The target is the HTH-type transcriptional regulator SarZ from Clostridiaceae.

Target sequence: MEKHDIGKTLFTIHRYFRLFLNYKLKNYELSSAEFLVLLVMIKKDGLSQESINKGLQFDKGFLAKVAKSLENKGYIIRKINQEDRRAYRLFLTDKAKTFIPEIFKILNEWDDTILEGMTKKEMEILNNALDKMLKRVVIKYKKAKEEL

Starting minibinder sequence: GVTLEDLKQQLADAKSDLAMIILYYEKDQGLQGPINEADFPPDVRETYRDVKAFAARAEAAIAASSGSSEELEEIVRILDRVNEALGRLIELTR

Backbone model:
Amino acid sequence: MEKHDIGKTLFTIHRYFRLFLNYKLKNYELSSAEFLVLLVMIKKDGLSQESINKGLQFDKGFLAKVAKSLENKGYIIRKINQEDRRAYRLFLTDKAKTFIPEIFKILNEWDDTILEGMTKKEMEILNNALDKMLKRVVIKYKKAKEEL
Amino acid sequence: GVTLEDLKQQLADAKSDLAMIILYYEKDQGLQGPINEADFPPDVRETYRDVKAFAARAEAAIAASSGSSEELEEIVRILDRVNEALGRLIELTR
């Protein structure tokens, strides 16, 4: 497998993850973008929209619409930031918290699909290789950001 | 349910996917620039044209939509055709 084949494979796997989410989430009346915002908020509640978007890299206007949609659907609320009264922080509601097990069920279904038939040794080799790749991307991104 | 805004994003994603599929195909062919559509193998060319046609239908349907449930379901069906054609294009350009 040549180097460009690896990039093409990663792109293709990610594309099918997006399609999988779109398909699965039809039954929950959520978009994949809404799901991803909720996923970020599970890890840390009370984040600003800017902080949520650091990992998602959505267009700022689109993220604002996604957050508004989640608020209208009762999944999040906004609270004024005591230290910056013009900034809001976003919090999961009880409705969102009761949905968390289903979020993990959906993610586990994806993981089971892409890892089906792999041995423990194959998974160890794969995880190590992917971790090396991720570390190099993070290093390169940090260097690019520092030169701005 | 699914909103018109969500479907606009799904169409944008599909258009980006087409561009990436063609870019990787051009790299696989060793080209330094875009392949002329006429120079695609016949099955690739036909499938590429299908993606464009269904994407154009989805775009038109989105532009004309008032956001009714029936209209949104039709747009979903057209986007399914776009994504099926994209899947075929990936297989043909492997």

Every structure and every effect on binding described here is a computed prediction, not a measurement.

## Mutant 1

Would Lys27→Tyr/Asp28→Gln in the binder help or hurt its interaction with the target?

Result: Neither, really, as predicted. Tyr27 rests against target His4, as the lysine does. Gln28 escapes the like charge of target Asp5, but gives up a hydrogen bond to His4 and trades a salt bridge with target Lys8 for a hydrogen bond. These effects may cancel. The starting design remains the template, the best design so far, on which each mutant is built.

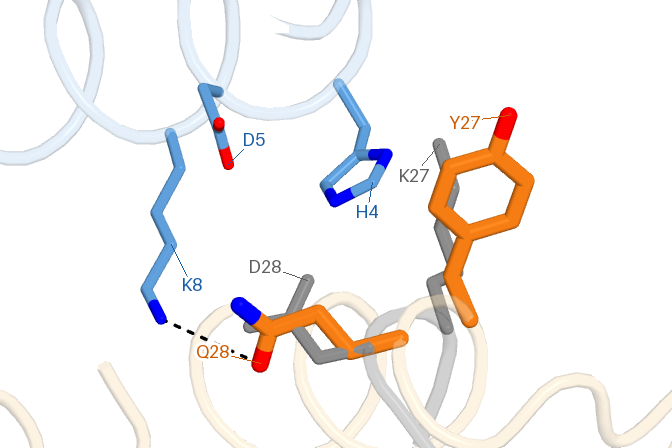
Lys27→Tyr/Asp28→Gln beside target His4, Asp5 and Lys8, with old side chains gray, new ones orange and target residues blue. The close-ups each come from a single predicted structure, whose polar contacts are dashed; only those that persist from model to model count as bonds in the text.

## Mutant 2

Does Tyr24→Asn/Asn83→Ile damage the interface?

Result: Yes, predicted binding suffers greatly. In the template, Tyr24 lies against target Gly7 and Lys8 and hydrogen-bonds to the Gly7 backbone, while Asn83 touches target Leu19 and bonds through its backbone to target Arg15. Losing the ring may be costly, but the mutant cannot be placed reliably, so its contacts are unknown. The template stays.

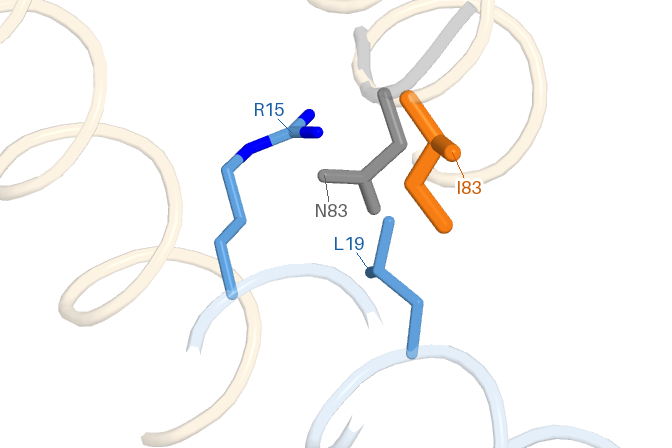
Asn83→Ile laid onto the template's pose, near target Arg15 and Leu19.

## Mutant 3

What is the binding outcome of Asp13→Phe/Lys27→Arg?

Result: A predicted improvement. Phe13 gives up the salt bridge to target Arg18 but still lies against it and also reaches target Phe58, suggesting that aromatic packing is worth more here than charge. Arg27 keeps contact with target His4 and adds a hydrogen bond to its backbone. Either substitution could be responsible, and both enter the template.

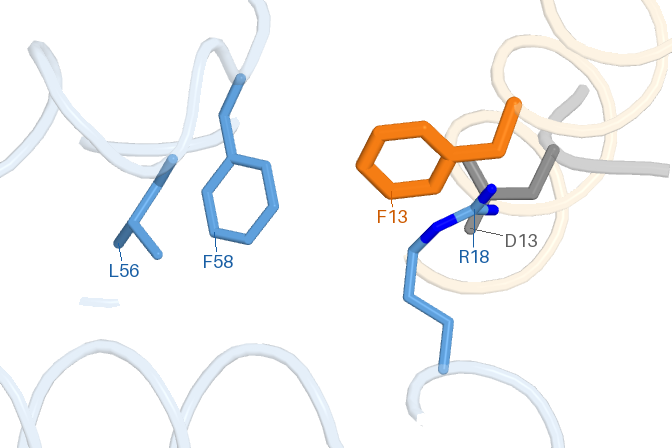
Asp13→Phe among target Arg18, Leu56 and Phe58.

## Mutant 4

How would you describe the impact of Asp6→Ser/Gln9→Phe/Gly87→Asp on binding?

Result: Positive, by prediction. The binder shifts its pose. Where Gln9 touches target Phe58 and Phe62, Phe9 nestles among target Ser31, Ala33, Glu34, Phe62, Lys65, Val66 and Ser69. Position 6 leaves Phe62, and its serine hydrogen-bonds to the target's Glu34, Lys73 and Glu29 backbone, where the glutamates might repel an aspartate.

Asp87 adds what glycine cannot, a salt bridge to target Arg15 and a side-chain hydrogen bond to target Tyr16. Binder Thr3 now meets Glu29 and Lys73, while binder Glu5 loses its salt bridge to Lys65. All three substitutions are carried forward, their separate contributions unresolved.

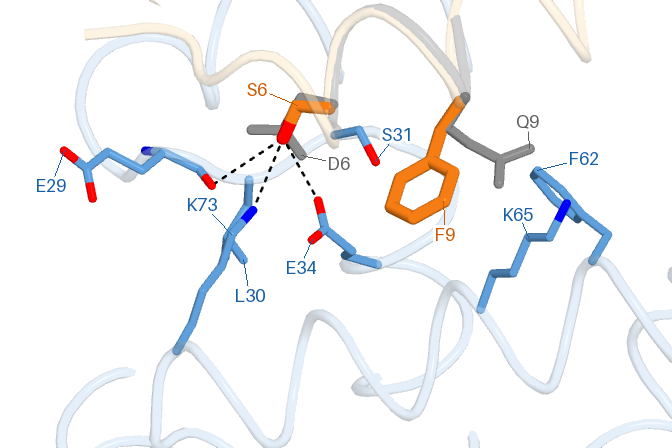
Gln9→Phe/Asp6→Ser, with the old binder laid onto the new pose, near target Glu29, Ser31, Glu34, Phe62, Lys65 and Lys73.

## Mutant 5

True or false: Phe9→Leu/Met20→Val/Ile21→Phe binds less tightly than the template?

Result: True, it is predicted to bind far less tightly. Leu9 retains only target Phe62. Val20 and Phe21 both keep contact with target Phe11, and Phe21 extends to target Thr12 and Arg15. The pose shifts, and binder Thr3 and Ser6 lose contacts with target Glu29. Leucine may underfill the pocket, or the bulkier Phe21 may displace the helix. None is kept.

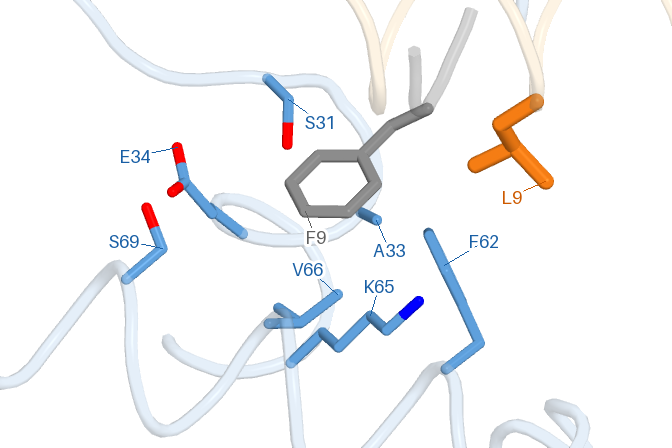
Phe9→Leu with target Ala33, Phe62, Val66 and their neighbors.

## Mutant 6

Would Phe9→Leu/Asp87→Phe help or hurt?

Result: Hurt, and badly, according to the prediction. No dependable pose emerges, so only the old contacts offer clues. The mutant removes both the ring that sits among target Ala33, Phe62 and Val66 and the carboxylate that holds target Arg15 and Tyr16, plausibly loosening two helices at once. The template stands.

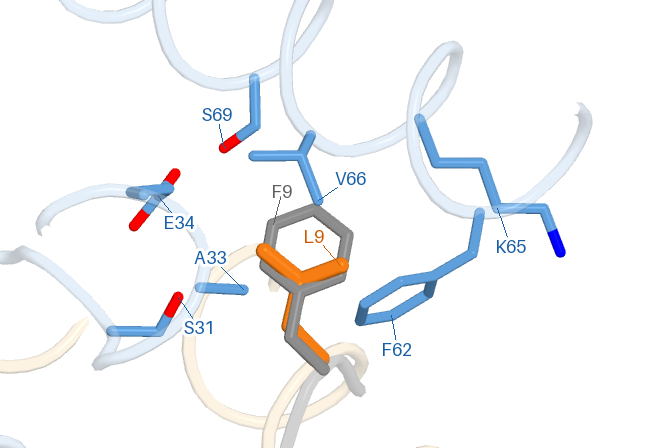
Phe9→Leu with target Ser31, Glu34, Phe62, Lys65 and surrounding residues.

## Mutant 7

Can you tell whether Phe13→Met/Ile90→Val damages the interface?

Result: Yes, binding is expected to suffer severely. Met13 keeps target Arg18 but loses target Ala33, Phe58 and Phe62, so a flexible chain seems a poor replacement for the ring. The shorter Val90 loses target Arg15 and only grazes target Thr12. Binder Thr3 also lets go of target Glu29 and Lys73. Both substitutions are dropped.

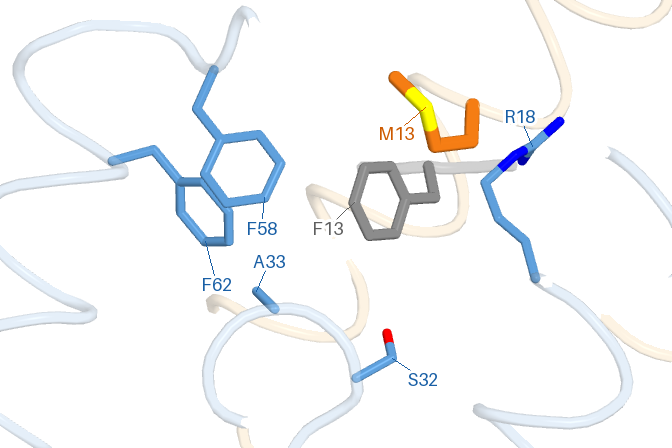
Phe13→Met beside target Arg18, Ala33, Phe58 and Phe62.

## Mutant 8

What happens to binding with Thr3→Asp/Phe13→Tyr/Arg27→Lys?

Result: A predicted reduction. Asp3 forms a salt bridge with target Lys73 but lacks threonine's contact with target Glu29, whose backbone also loses its hydrogen bond to binder Ser6. Lys27 forfeits the salt bridge that arginine makes to target Asp5 in this template. Tyr13 keeps the same partners as phenylalanine, so the contacts reveal no cost for its hydroxyl. The template is unchanged.

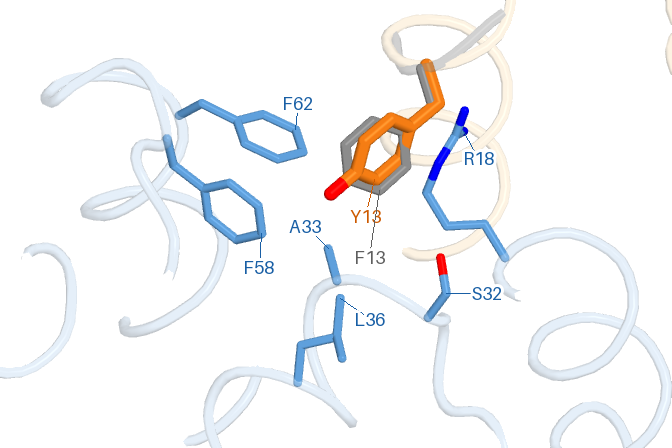
Phe13→Tyr among target Arg18, Ala33, Leu36, Phe58 and Phe62.

## Mutant 9

How would you describe the effect of Phe9→Asp/Tyr24→Trp/Arg27→His?

Result: Strongly negative, as modelled. Asp9 pairs with target Lys65 and touches target Phe62 but vacates the rest of the pocket, and binder Ser6 loses hydrogen bonds. A salt bridge apparently cannot replace that packing, though the other substitutions may contribute: Trp24 exchanges target Phe11 for target His4, and His27 touches His4 instead of pairing with target Asp5. None is retained.

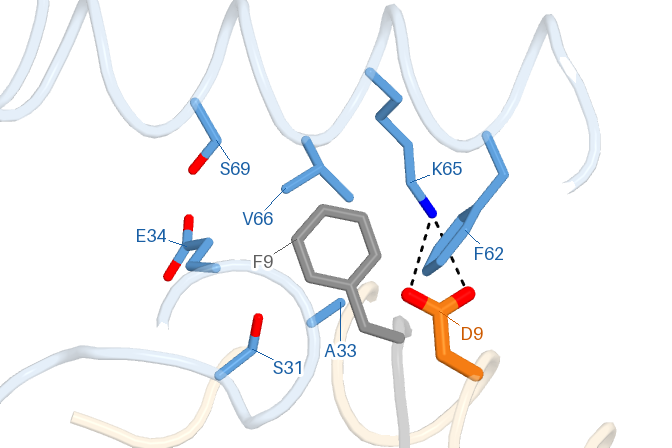
Phe9→Asp with target Glu34, Phe62, Lys65 and their neighbors.

## Mutant 10

True or false: Gly1→Thr/Glu5→Arg binds less tightly than the template?

Result: True, predicted binding is much weaker. Both original residues only brush the target. Thr1 now makes a backbone-to-backbone hydrogen bond with target Lys26, and Arg5 leans on target Ser69. These added contacts do not explain the loss. The template stays.

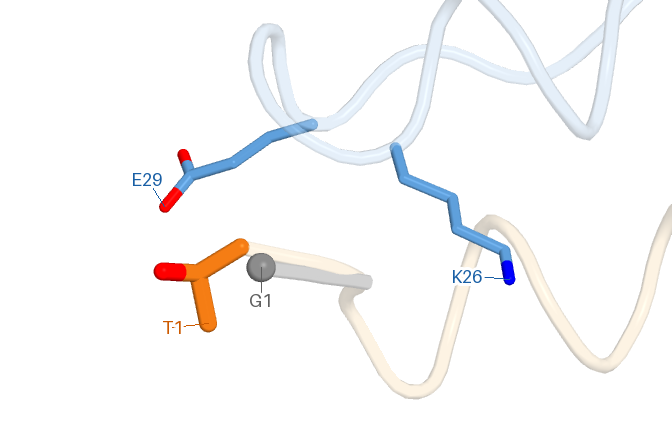
Gly1→Thr near target Lys26 and Glu29.

## Mutant 11

Would Thr3→Asp/Phe13→Tyr/Met20→Ile help or hurt the interaction?

Result: Hurt, the prediction says. Ile20 touches target Phe11 as methionine does, but the pose shifts and Tyr13 keeps only target Arg18. Asp3 loses threonine's hold on target Glu29 and Lys73 and sits near the like charge of target Glu34, which binder Ser6 no longer bonds. Asp3 and Tyr13 also occur together in mutant 8, so their effects cannot be separated. All three substitutions are set aside.

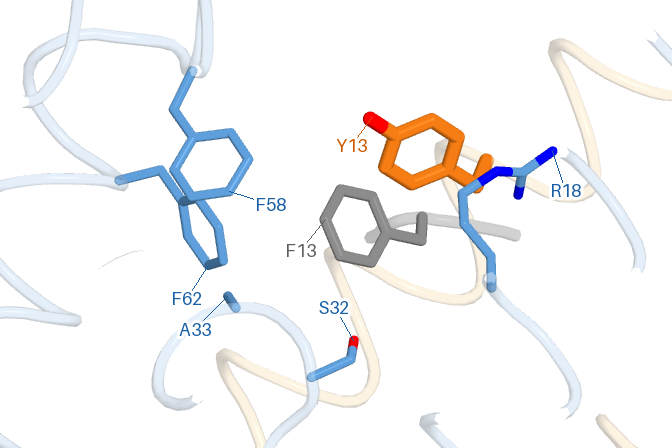
Phe13→Tyr with target Arg18, Ser32, Ala33, Phe58 and Phe62.

## Mutant 12

Does Thr3→Gln/Met20→Leu damage the interface?

Result: Yes, binding is predicted to suffer. Gln3 still touches target Glu29 and Lys73, but its hydrogen bond moves from the lysine to the glutamate. Leu20 preserves the contact with target Phe11. Compact threonine may fit better, although such modest contact changes leave the cause uncertain. Neither is kept.

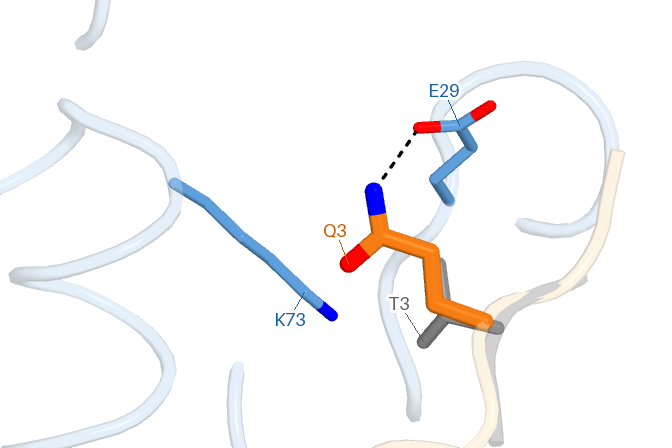
Thr3→Gln beside target Glu29 and Lys73.

## Mutant 13

What is the binding outcome of Phe13→Asp/Asp87→Lys?

Result: A large predicted reduction. Asp13 regains the salt bridge to target Arg18 at the expense of packing against target Ala33, Phe58 and Phe62. Lys87 loses the bonds to target Arg15 and Tyr16, and its positive charge is probably unwelcome beside an arginine. Binder Ser6 loses its hydrogen bonds to the target too. The template stands.

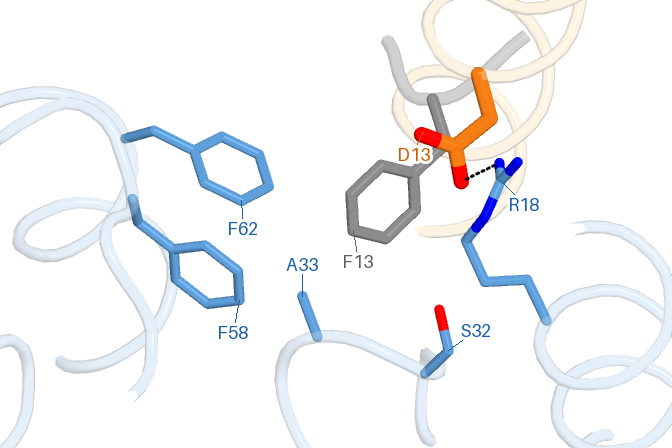
Phe13→Asp beside target Arg18, Ala33, Phe58 and Phe62.

## Mutant 14

How would you describe the impact of Met20→Gln/Tyr24→Phe?

Result: Positive, as computed. Gln20 still rests on target Phe11, and Phe24 covers target Gly7, Lys8 and Phe11 just as tyrosine does. The tyrosine makes no hydrogen bond to the target in this template, so its hydroxyl may be dispensable. Elsewhere, binder Leu86 loses contact with target Arg15. The contacts do not account for the gain, but both substitutions join the template.

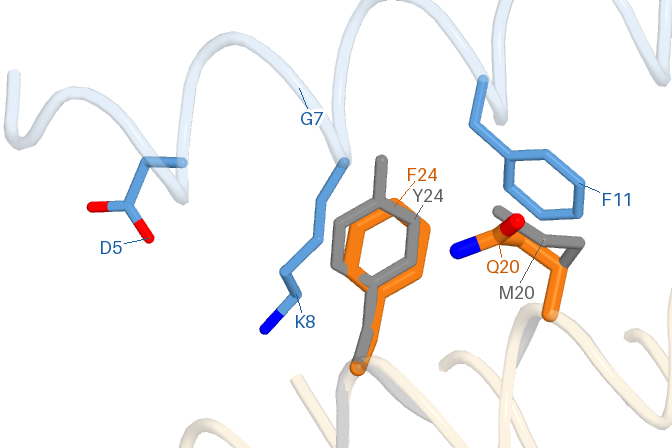
Met20→Gln/Tyr24→Phe near target Asp5, Gly7, Lys8 and Phe11.

## Mutant 15

True or false: Gln10→Arg/Glu26→Tyr binds less tightly than the template?

Result: False; predicted binding is roughly equal. Arg10 meets target Asn22 as glutamine does, gaining no salt bridge, and neither residue at binder position 26 engages the target consistently. The template is unchanged.

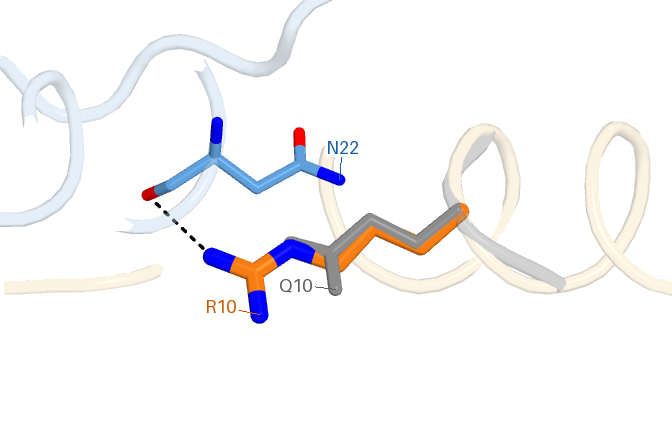
Gln10→Arg beside target Asn22.

## Mutant 16

Would Ala12→Val/Phe24→Tyr help or hurt?

Result: Neither, by prediction. Val12, like alanine, touches target Phe62. Tyr24 keeps the ring's contacts with target Gly7, Lys8 and Phe11 and adds a hydrogen bond to the Gly7 backbone. Unless the two substitutions offset each other, that bond seems to add little. Neither is adopted.

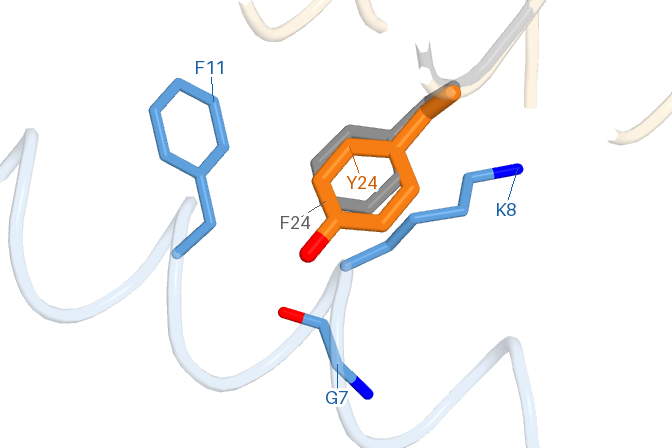
Phe24→Tyr with target Gly7, Lys8 and Phe11.

## Mutant 17

Can you tell whether Arg27→His/Asp87→Lys damages the interface?

Result: Yes, modelled binding suffers. His27 loses arginine's packing and hydrogen bond with target His4. Lys87 merely skims target Arg15 and Tyr16, where aspartate bonds to both, and binder Ile90 and Thr93 lose contacts as well. This again fits a preference for an acid at position 87, without isolating it. The template stays.

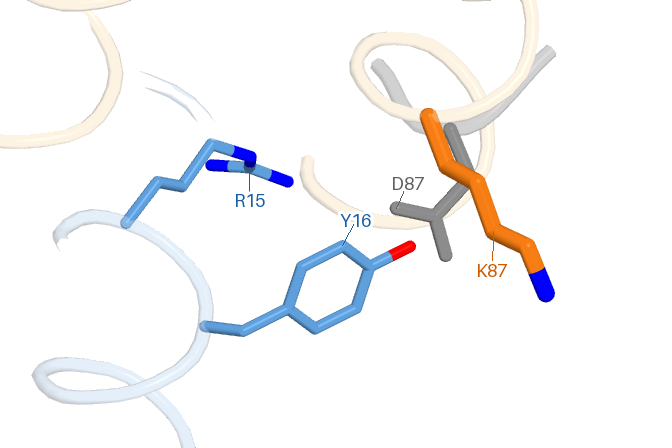
Asp87→Lys beside target Arg15 and Tyr16.

## Mutant 18

What happens to binding with Lys15→Val/Ile35→Pro/Arg88→Lys?

Result: No meaningful shift is predicted. None of these binder positions has a lasting contact with the target before or after, which probably explains the tolerance. The substitutions are not carried forward.

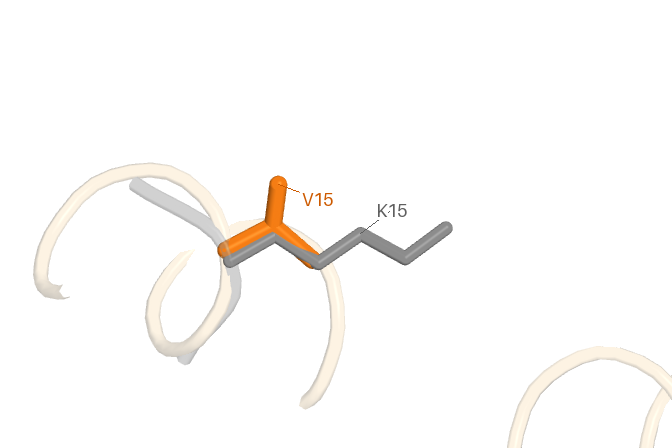
Lys15→Val in the binder, with no target residue close enough to be drawn.

## What the target wants

The best design overall is mutant 14, with a confidently modelled interface and predicted binding far better than the starting design's. It carries Asp6→Ser/Gln9→Phe/Asp13→Phe/Met20→Gln/Tyr24→Phe/Lys27→Arg/Gly87→Asp.

Final sequence: GVTLESLKFQLAFAKSDLAQIILFYERDQGLQGPINEADFPPDVRETYRDVKAFAARAEAAIAASSGSSEELEEIVRILDRVNEALDRLIELTR

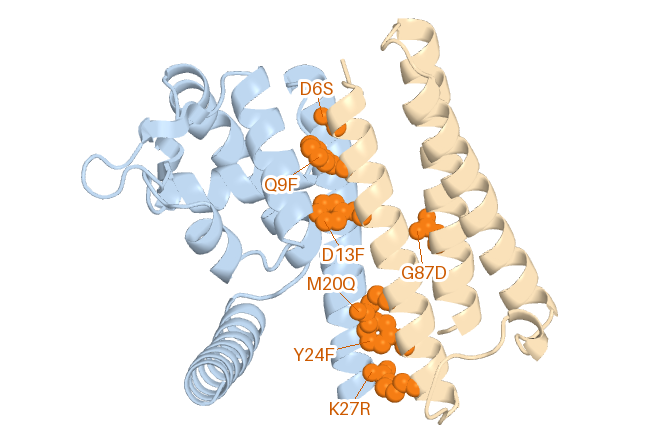
The final complex, with the target pale blue, the binder pale orange and side chains that differ from the start as orange spheres.

Because every mutant combines substitutions, preferences at single positions are inferences. On the binder's first helix, the predictions favor phenylalanine at positions 9 and 13, covering the target surface around Ala33, Phe58, Phe62 and Val66. Beside these rings, they favor small hydroxyl side chains, Thr3 and Ser6, which engage target Glu29, Glu34 and Lys73.

Farther along, binder Asp17, never varied, pairs with target Arg15 and Arg18. The favored design surrounds target Phe11 with Gln20, Ile21 and a ring at position 24, where phenylalanine and tyrosine both appear acceptable, and sets Arg27 against target His4. On the third helix, the predictions favor an acid at position 87, facing target Arg15 and Tyr16.

They disfavor mutants that remove the ring at binder position 9, 13 or 24, replace Thr3 with aspartate or glutamine, or put lysine or phenylalanine at 87. In particular, designs that trade aromatic packing at 9 or 13 for a salt bridge are predicted to bind much less well.